# Recognition of an ArsR-type protein by a nanobody

A surface that mixes hydrocarbon, charged groups and exposed backbone poses a problem for a binder, which must cover the nonpolar parts without leaving buried polar groups unpaired. The target here, an ArsR-type helix-turn-helix protein from Pseudomonadota, presented such a surface across its helices and adjoining loops.

Target sequence: MNTSDALLILSALGHPTRLDAFRLLIRHEPDGLSTGELVDASGLTQSTFSTHLAVMVKAGLVLSEKRGRQQIQRANLDALRGLMIYLAKDCCQGRAELCEPLLAELTCC

Starting nanobody: DVQLVESGGGLVQPGGSLRLSCAASGFTFDPSAMGWFRQAPGKEREFIGAIGAMEGKTFYAISEKGRFTISRDNSKNTLYLQMNSLRPEDTAVYYCAKVIVRGSPDNVTVDYWGQGTLVTVSS

The predicted pose of the binder on its target:
């Protein structure tokens, strides 16, 4: 992941609607949600939400796939992982003890 | 099949509090918008408010001056209505509903109605 990719993802997440939509899609992995279900969840008009969805798809945060007659939207967990690695790669500087508290928080459950 | 079952109604004194619950089944609860309505005797069904599926979205609590609060628990597929400072005019059948909200509180469509639960506020 390069800086341009990371900035695109961060910009896409920098909106309340898009952040909430992405977190909702994560909770519904691996099945995803239909576009209609996302619009309903947002409480926005279809045209307004579709604009936000397009931003997220362009950034690589959301994967669209056709299942029968519906378009199903899924969180792109590879993009999320790539961003998390990009943000954390330099804080350790090869010193795992500096990042260990962060990693411990992510591996709970 | 979609089922919405309200509970927690009953008799309460003026000034009291009551929490209504709505157990939902037969549809994917988490992405769905949910709402509360009430119908007093001889009156039309009145919209109280709705809560969206996305975090932090309470779309349209019709203000009872902060007396009523809508919440949900997606892990239990349950919608809640907390009612405080109850008055005799709050006496009604309270309905849970699966709703569709498109951009504004004036654009609320009910997909499915609950069975209703009676709340009586009386001395």
């Amino acid at each position: 992941m390069n800086t341009s990719d990371a900035l695109l993802i961060l910009s896409a997440l920098g909106h309340p609607t898009r952040l909430d939509a992405f977190r909702l899609l994560i909770r519904h992995e691996p099945d995803g949600l239909s576009t209609g279900e996302l619009v309903d969840a947002s409480g926005l008009t279809q045209s307004t939400f579709s604009t936000h969805l397009a931003v997220m798809v362009k950034a690589g945060l959301v994967l669209s796939e056709k299942r029968g007659r519906q378009q199903i939207q899924r969180a792109n967990l590879d993009a999320l992982r790539g961003l998390m690695i990009y943000l954390a790669k330099d804080c350790c500087q090869g010193r795992a003890e500096l990042c260990e508290p962060l990693l411990a928080e992510l591996t709970c459950c | 099949d979609v089922q919405l079952v309200e509970s927690g109604g009953g008799l309460v004194q003026p000034g009291g509090s009551l929490r209504l619950s709505c157990a939902a089944s037969g549809f994917t609860f988490d992405p769905s918008a949910m709402g509360w309505f009430r119908q007093a005797p001889g009156k039309e069904r009145e919209f109280i408010g709705a809560i969206g599926a996305m975090e932090g979205k309470t779309f349209y609590a019709i203000s009872e001056k902060g007396r009523f609060t809508i919440s949900r628990d997606n892990s239990k597929n349950t919608l809640y209505l907390q009612m405080n400072s109850l008055r005799p005019e709050d006496t009604a059948v309270y309905y849970c509903a699966k709703v569709i909200v498109r951009g504004s509180p004036d654009n609320v469509t009910v997909d499915y109605w609950g069975q209703g639960t009676l709340v009586t506020v009386s001395s």

Structures and binding changes alike were computed, not measured, and reflect a model's assessment of each interface. Residues are numbered sequentially along each chain, without an antibody scheme. Each candidate carried one swap in the nanobody and was compared with the reference, the best design up to that point.

1. The candidate with M to I at position 54 was, by the model's reckoning, a weaker binder than the starting reference. In CDR2, methionine had lain against target D20, A21, A41, S42 and F49. The candidate could not be placed reliably, so a poor fit of the branched side chain in this setting was only a possibility.

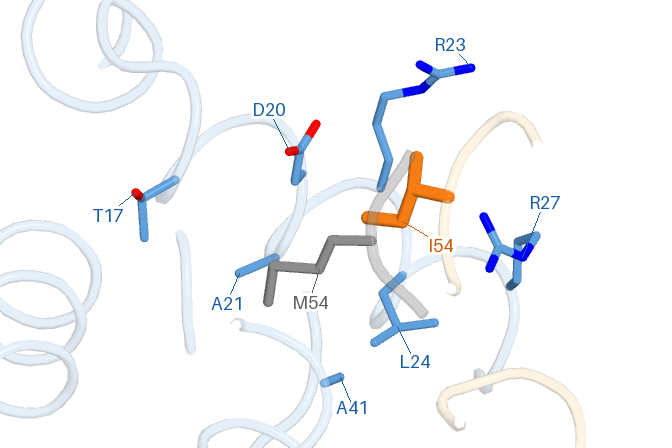
M to I at position 54 is shown near target D20, A21 and A41, with the old side chain gray, the new one orange and target residues blue. In every panel, a dashed line is a polar contact in that particular model; a bond that most other predictions lack is treated as absent in the text.

2. For R to V at position 102, predicted binding was lower. This CDR3 arginine had rested on target V39 and formed a salt bridge with D40. Valine lacks both its reach and its charge, a plausible cause, although the new arrangement was uncertain.

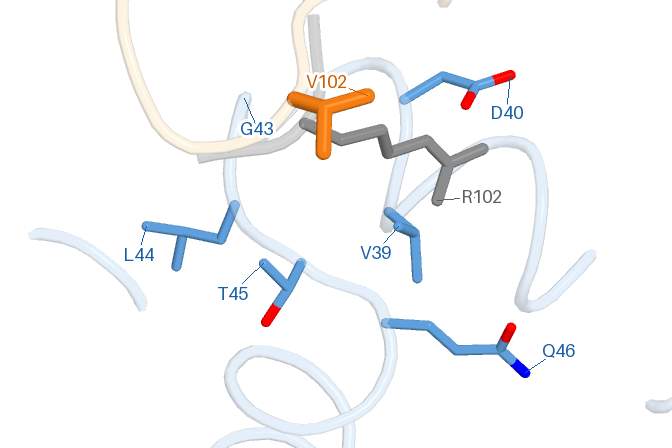
R to V at position 102 is shown near target V39 and D40.

3. When I to P at position 100 was applied, modelled binding went down. Isoleucine had only grazed target D40, so lost contact explained little. Proline may have distorted the CDR3 backbone, but there was no dependable structure to confirm this.

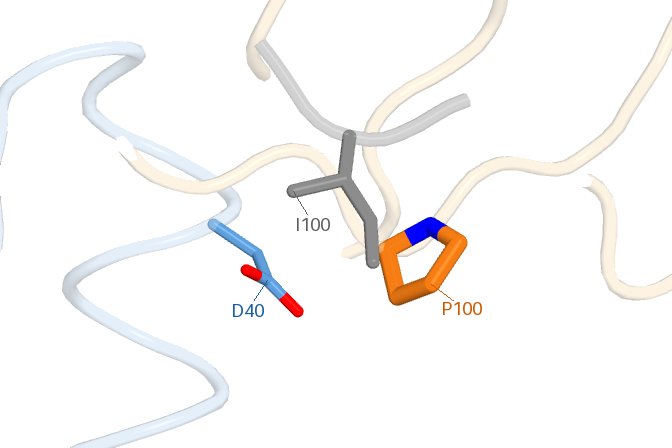
I to P at position 100 appears beside target D40.

4. The model rated the candidate with R to S at position 102 a weaker binder. Its placement was unresolved. A small polar residue had now fallen short as a nonpolar one had, suggesting that arginine's pairing with target D40 mattered.

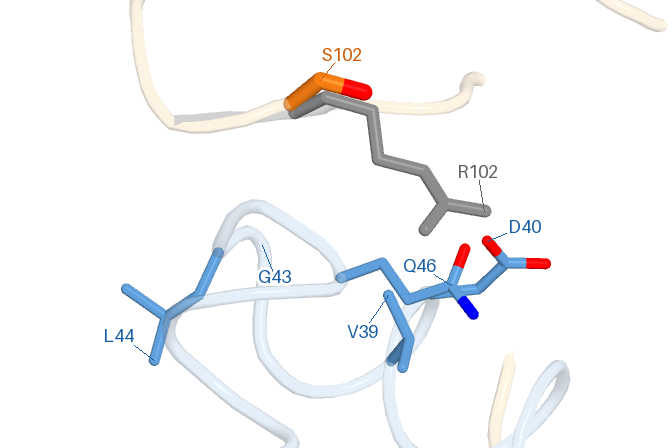
R to S at position 102 appears with target V39 and D40.

5. For P to S at position 31, computed binding was lower. The CDR1 proline had sat against target H28 and L33. Serine probably offered that patch too little hydrocarbon, though its own contacts could not be established.

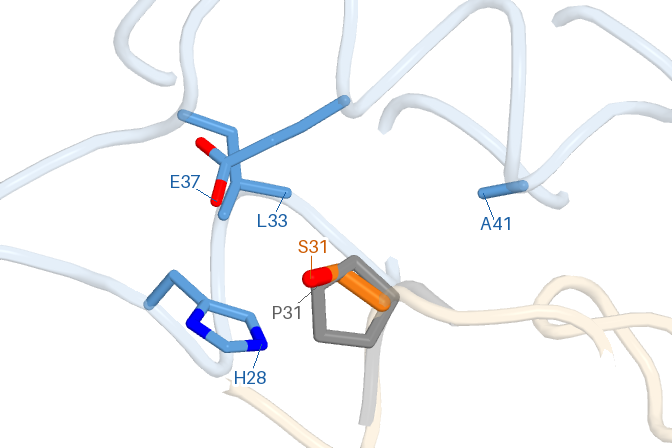
P to S at position 31 is overlaid on the earlier pose near target H28 and L33.

6. With E to G at position 55, predicted binding fell. The CDR2 glutamate had formed a salt bridge with target R23 while lying near the like charge of D20. Losing the bridge, or loosening the loop, may have outweighed any relief from repulsion. No trustworthy geometry emerged.

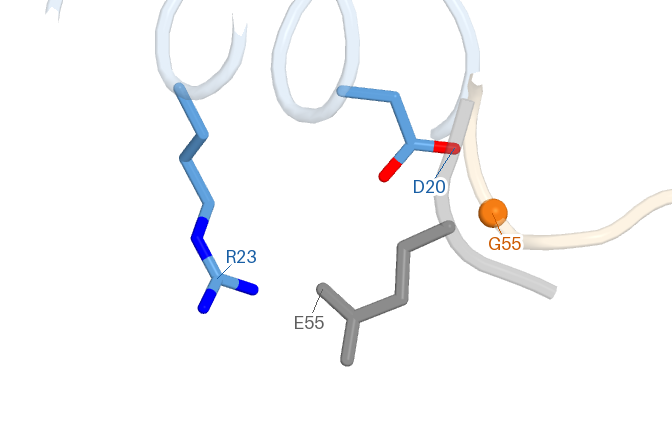
E to G at position 55 is shown with target D20 and R23.

7. The candidate with P to I at position 31 was predicted to be a stronger binder and became the reference. Isoleucine kept the contacts with target H28 and L33 and also reached L24 and E37. Fuller coverage of this partly nonpolar patch apparently outweighed the packing lost between binder D30 and target H28, and between binder M54 and target F49.

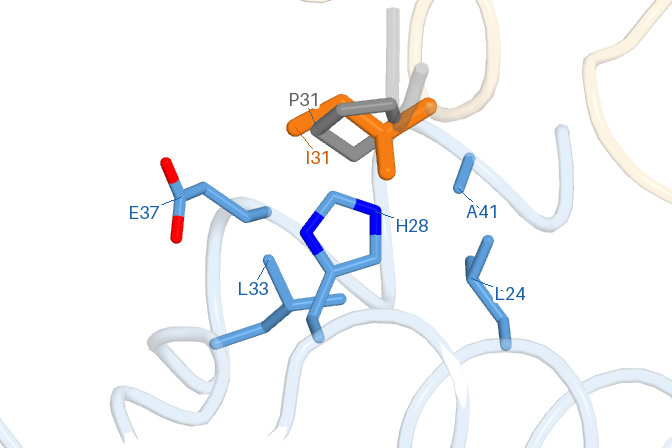
P to I at position 31 appears among target L24, H28, L33 and E37.

8. For A to I at position 53, modelled binding was lower. Alanine had nestled against target A41, with a hydrogen bond joining their backbones. Isoleucine lost that bond and scarcely met A41, as though its bulk held CDR2 away.

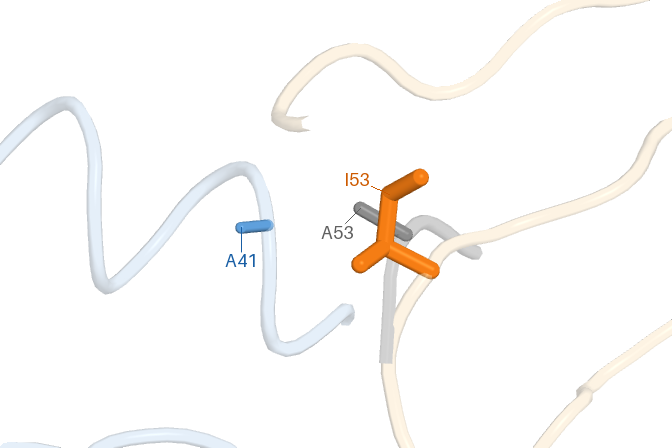
A to I at position 53 is shown beside target A41.

9. When D to L at position 30 was applied, predicted binding dropped sharply. The CDR1 aspartate had made a salt bridge with target R27 and a hydrogen bond to H28. Leucine can make neither, which probably explained the loss, although the candidate had no reliable placement.

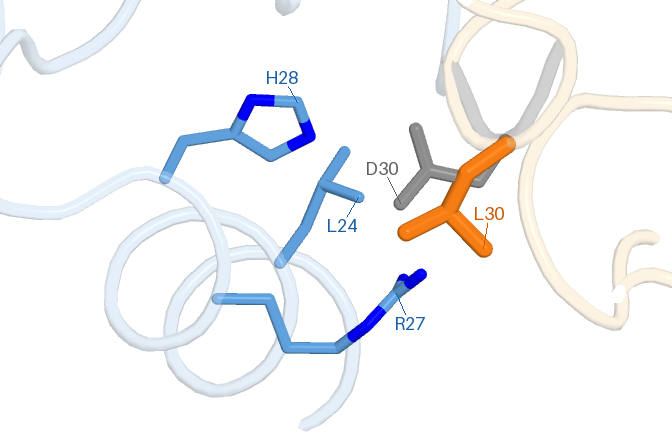
D to L at position 30 is overlaid on the earlier pose near target R27 and H28.

10. The model judged the candidate with G to K at position 103 a weaker binder. Glycine had joined CDR3 to target G43 through a hydrogen bond between backbones. So close an approach may leave little room for a side chain, but lysine's position remained uncertain.

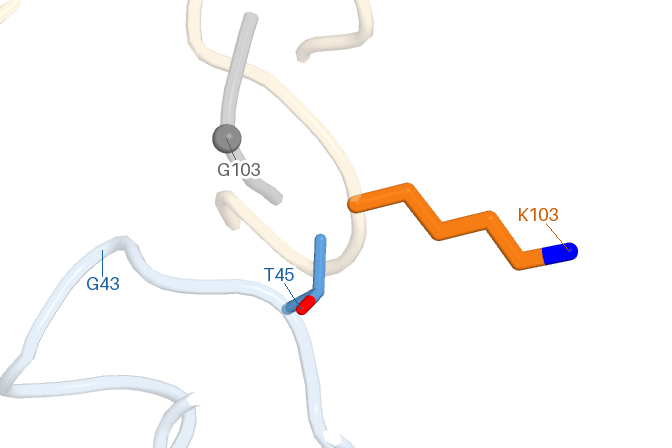
G to K at position 103 is overlaid on the earlier pose near target G43 and T45.

11. For G to A at position 52, predicted binding was much higher, and the swap was carried forward. Glycine had brushed target A41, and alanine added only light contact with S42 and G43. Elsewhere, binder M54 regained target F49 and binder F59 settled against target G43. The methyl group may therefore have acted indirectly, by steadying CDR2.

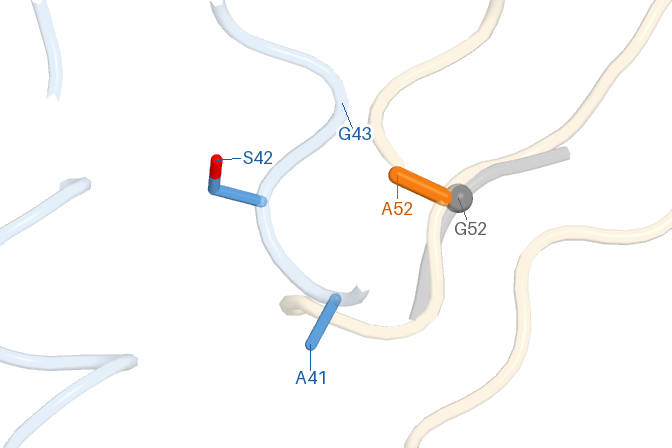
G to A at position 52 appears with target A41, S42 and G43.

12. With V to I at position 101, computed binding went down. In CDR3, valine had skimmed target G43 and L44, whereas isoleucine sat more firmly on G43 alone. These contacts did not clearly account for the decline.

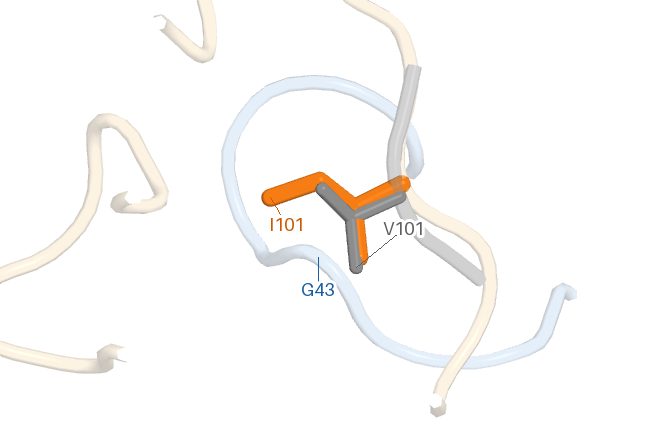
V to I at position 101 is shown beside target G43.

13. The candidate with A to V at position 52 was, in the model, about as good a binder as the reference, which kept alanine. Valine turned glancing contacts with target S42 and G43 into closer packing, yet the extra bulk brought no evident benefit.

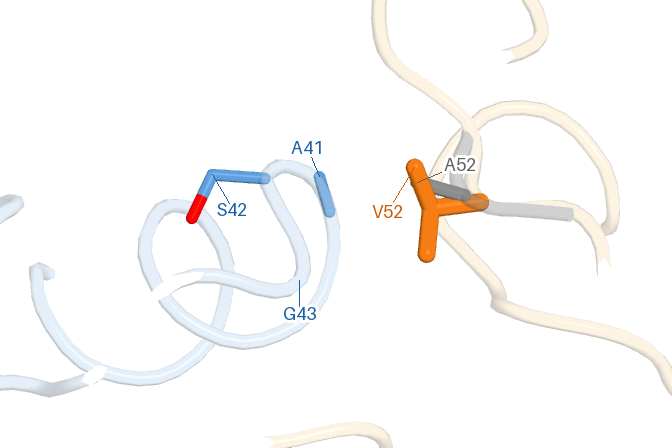
A to V at position 52 is shown with target A41, S42 and G43.

14. For A to V at position 53, predicted binding was steady, and alanine stayed. Valine preserved both the packing and the backbone hydrogen bond with target A41, while binder E55 gained a hydrogen bond to target T17. The position seemed to tolerate growth as long as the backbones could still meet.

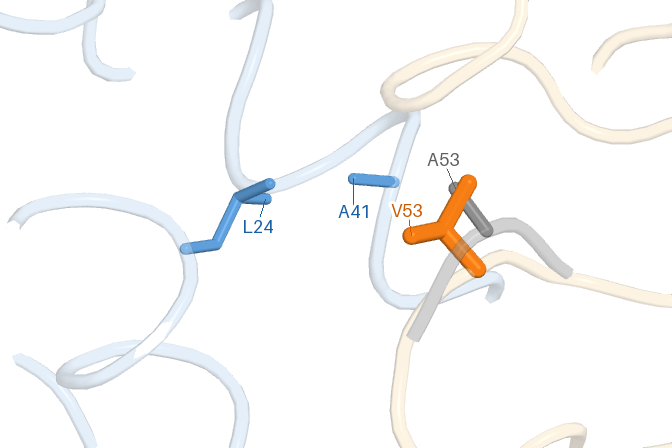
A to V at position 53 appears near target L24 and A41.

15. When R to D at position 102 was applied, modelled binding fell steeply. Aspartate gave up target V39 and the salt bridge with D40, making only faint contact with G43 through Q46. Repulsion from D40 was a likely contributor, and new hydrogen bonds between binder E55 and target T17 did not compensate.

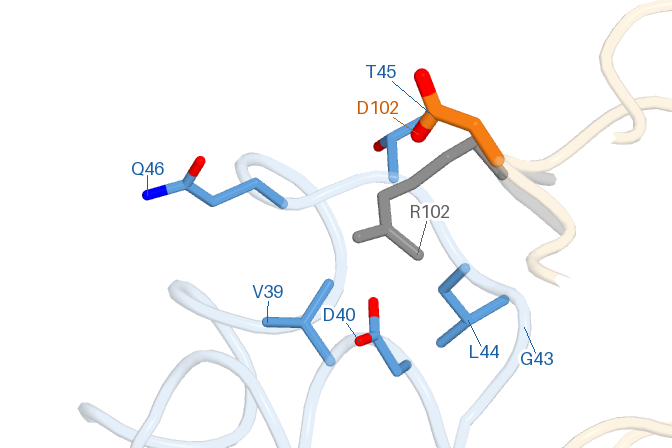
R to D at position 102 is shown near target V39, D40 and G43 through Q46.

16. The candidate with M to I at position 54, made from the current reference, was predicted to be a stronger binder and replaced it. Isoleucine gave up target D20 and F49, reached T17, and kept A21, L24, A41 and S42, along with the backbone bond to A41. Binder E55 gained packing and a hydrogen bond at target T17, and binder V101 closed onto target G43. The same swap had lost ground in the first candidate, so its value apparently depended on binder I31, A52 or both.

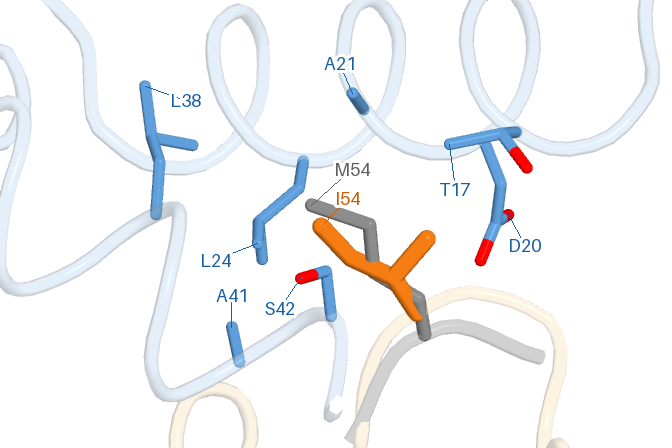
M to I at position 54 appears among target T17, A21, L24, A41 and S42.

17. For I to A at position 54, computed binding was far lower. Isoleucine had spanned the target from T17, A21 and L24 to A41 and S42. A lone methyl group presumably left that space unfilled, though the model settled on no clear arrangement.

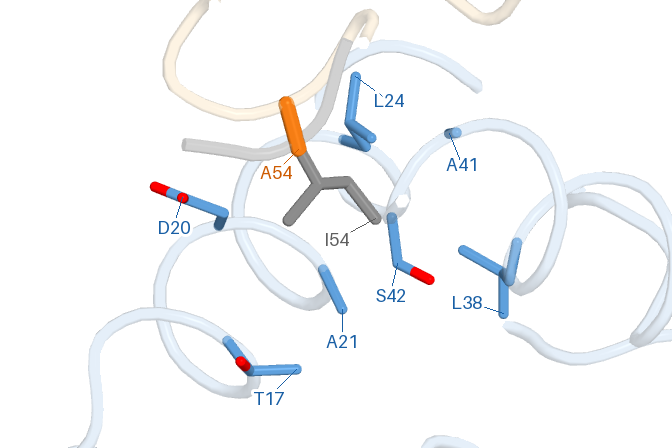
I to A at position 54 is shown among target T17, A21, L24, A41 and S42.

18. With I to F at position 100, predicted binding stayed flat, and isoleucine was retained. Both side chains leaned on target D40, and the aromatic ring found no additional partner.

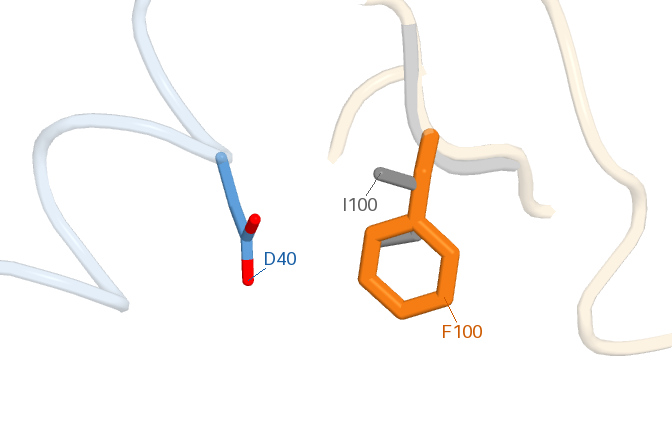
I to F at position 100 appears beside target D40.

19. The candidate with I to N at position 31 was, by the model's reckoning, a far weaker binder. Isoleucine had covered target L24, H28, L33 and E37, whereas asparagine's contacts were indeterminate. As with serine, a polar side chain seemed ill suited to this leucine-bearing patch.

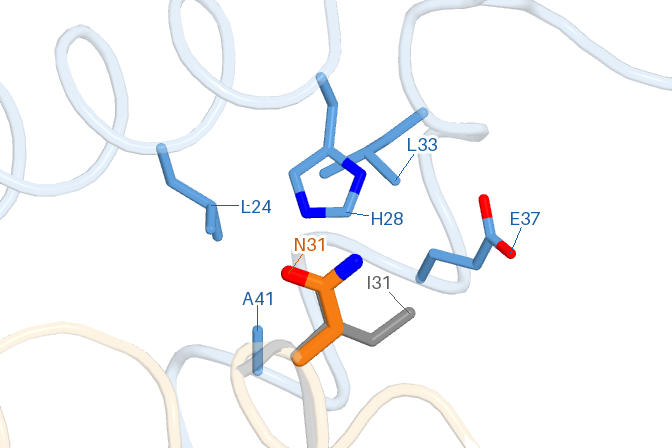
I to N at position 31 is overlaid on the earlier pose near target L24, H28, L33 and E37.

The best design overall was candidate 16, which carried P to I at position 31, G to A at position 52 and M to I at position 54. Its interface was modelled with confidence, and its predicted binding was far stronger than that of the starting nanobody.

Final sequence: DVQLVESGGGLVQPGGSLRLSCAASGFTFDISAMGWFRQAPGKEREFIGAIAAIEGKTFYAISEKGRFTISRDNSKNTLYLQMNSLRPEDTAVYYCAKVIVRGSPDNVTVDYWGQGTLVTVSS

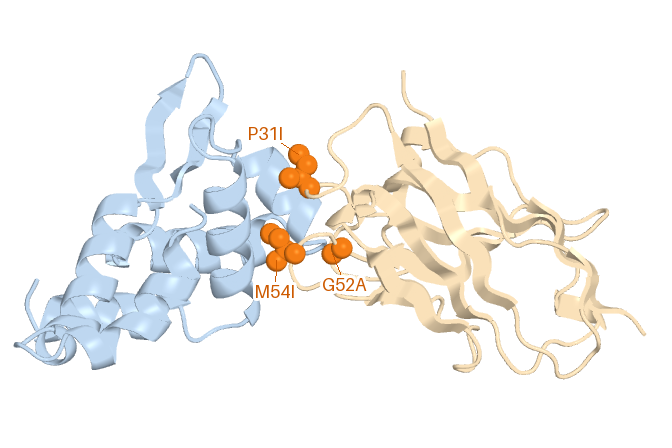
The final complex is shown with the target pale blue, the binder pale orange and the side chains that differ from the start as orange spheres.

Against this target, the predictions favored nonpolar packing flanked by polar anchors. Isoleucine at binder position 31 covered the patch around target L24 and L33. With I31 and A52 in place, another isoleucine at position 54 suited the space between target A21 and A41. Positions 52 and 53 did best with alanine or valine, and position 100 accepted isoleucine or phenylalanine. The favored polar pairings were binder D30 with target H28, binder E55 with target T17, and binder R102 with target D40. Backbone hydrogen bonds tied binder A53 and G103 to target A41 and G43, respectively.

In the binder, the predictions disfavored isoleucine at 53 or 101, glycine at 55, proline at 100, lysine at 103, serine at 31 and every tested replacement of R102. They weighed most heavily against a nonpolar leucine at 30, a polar asparagine at 31, truncation to alanine at 54 and charge reversal at 102.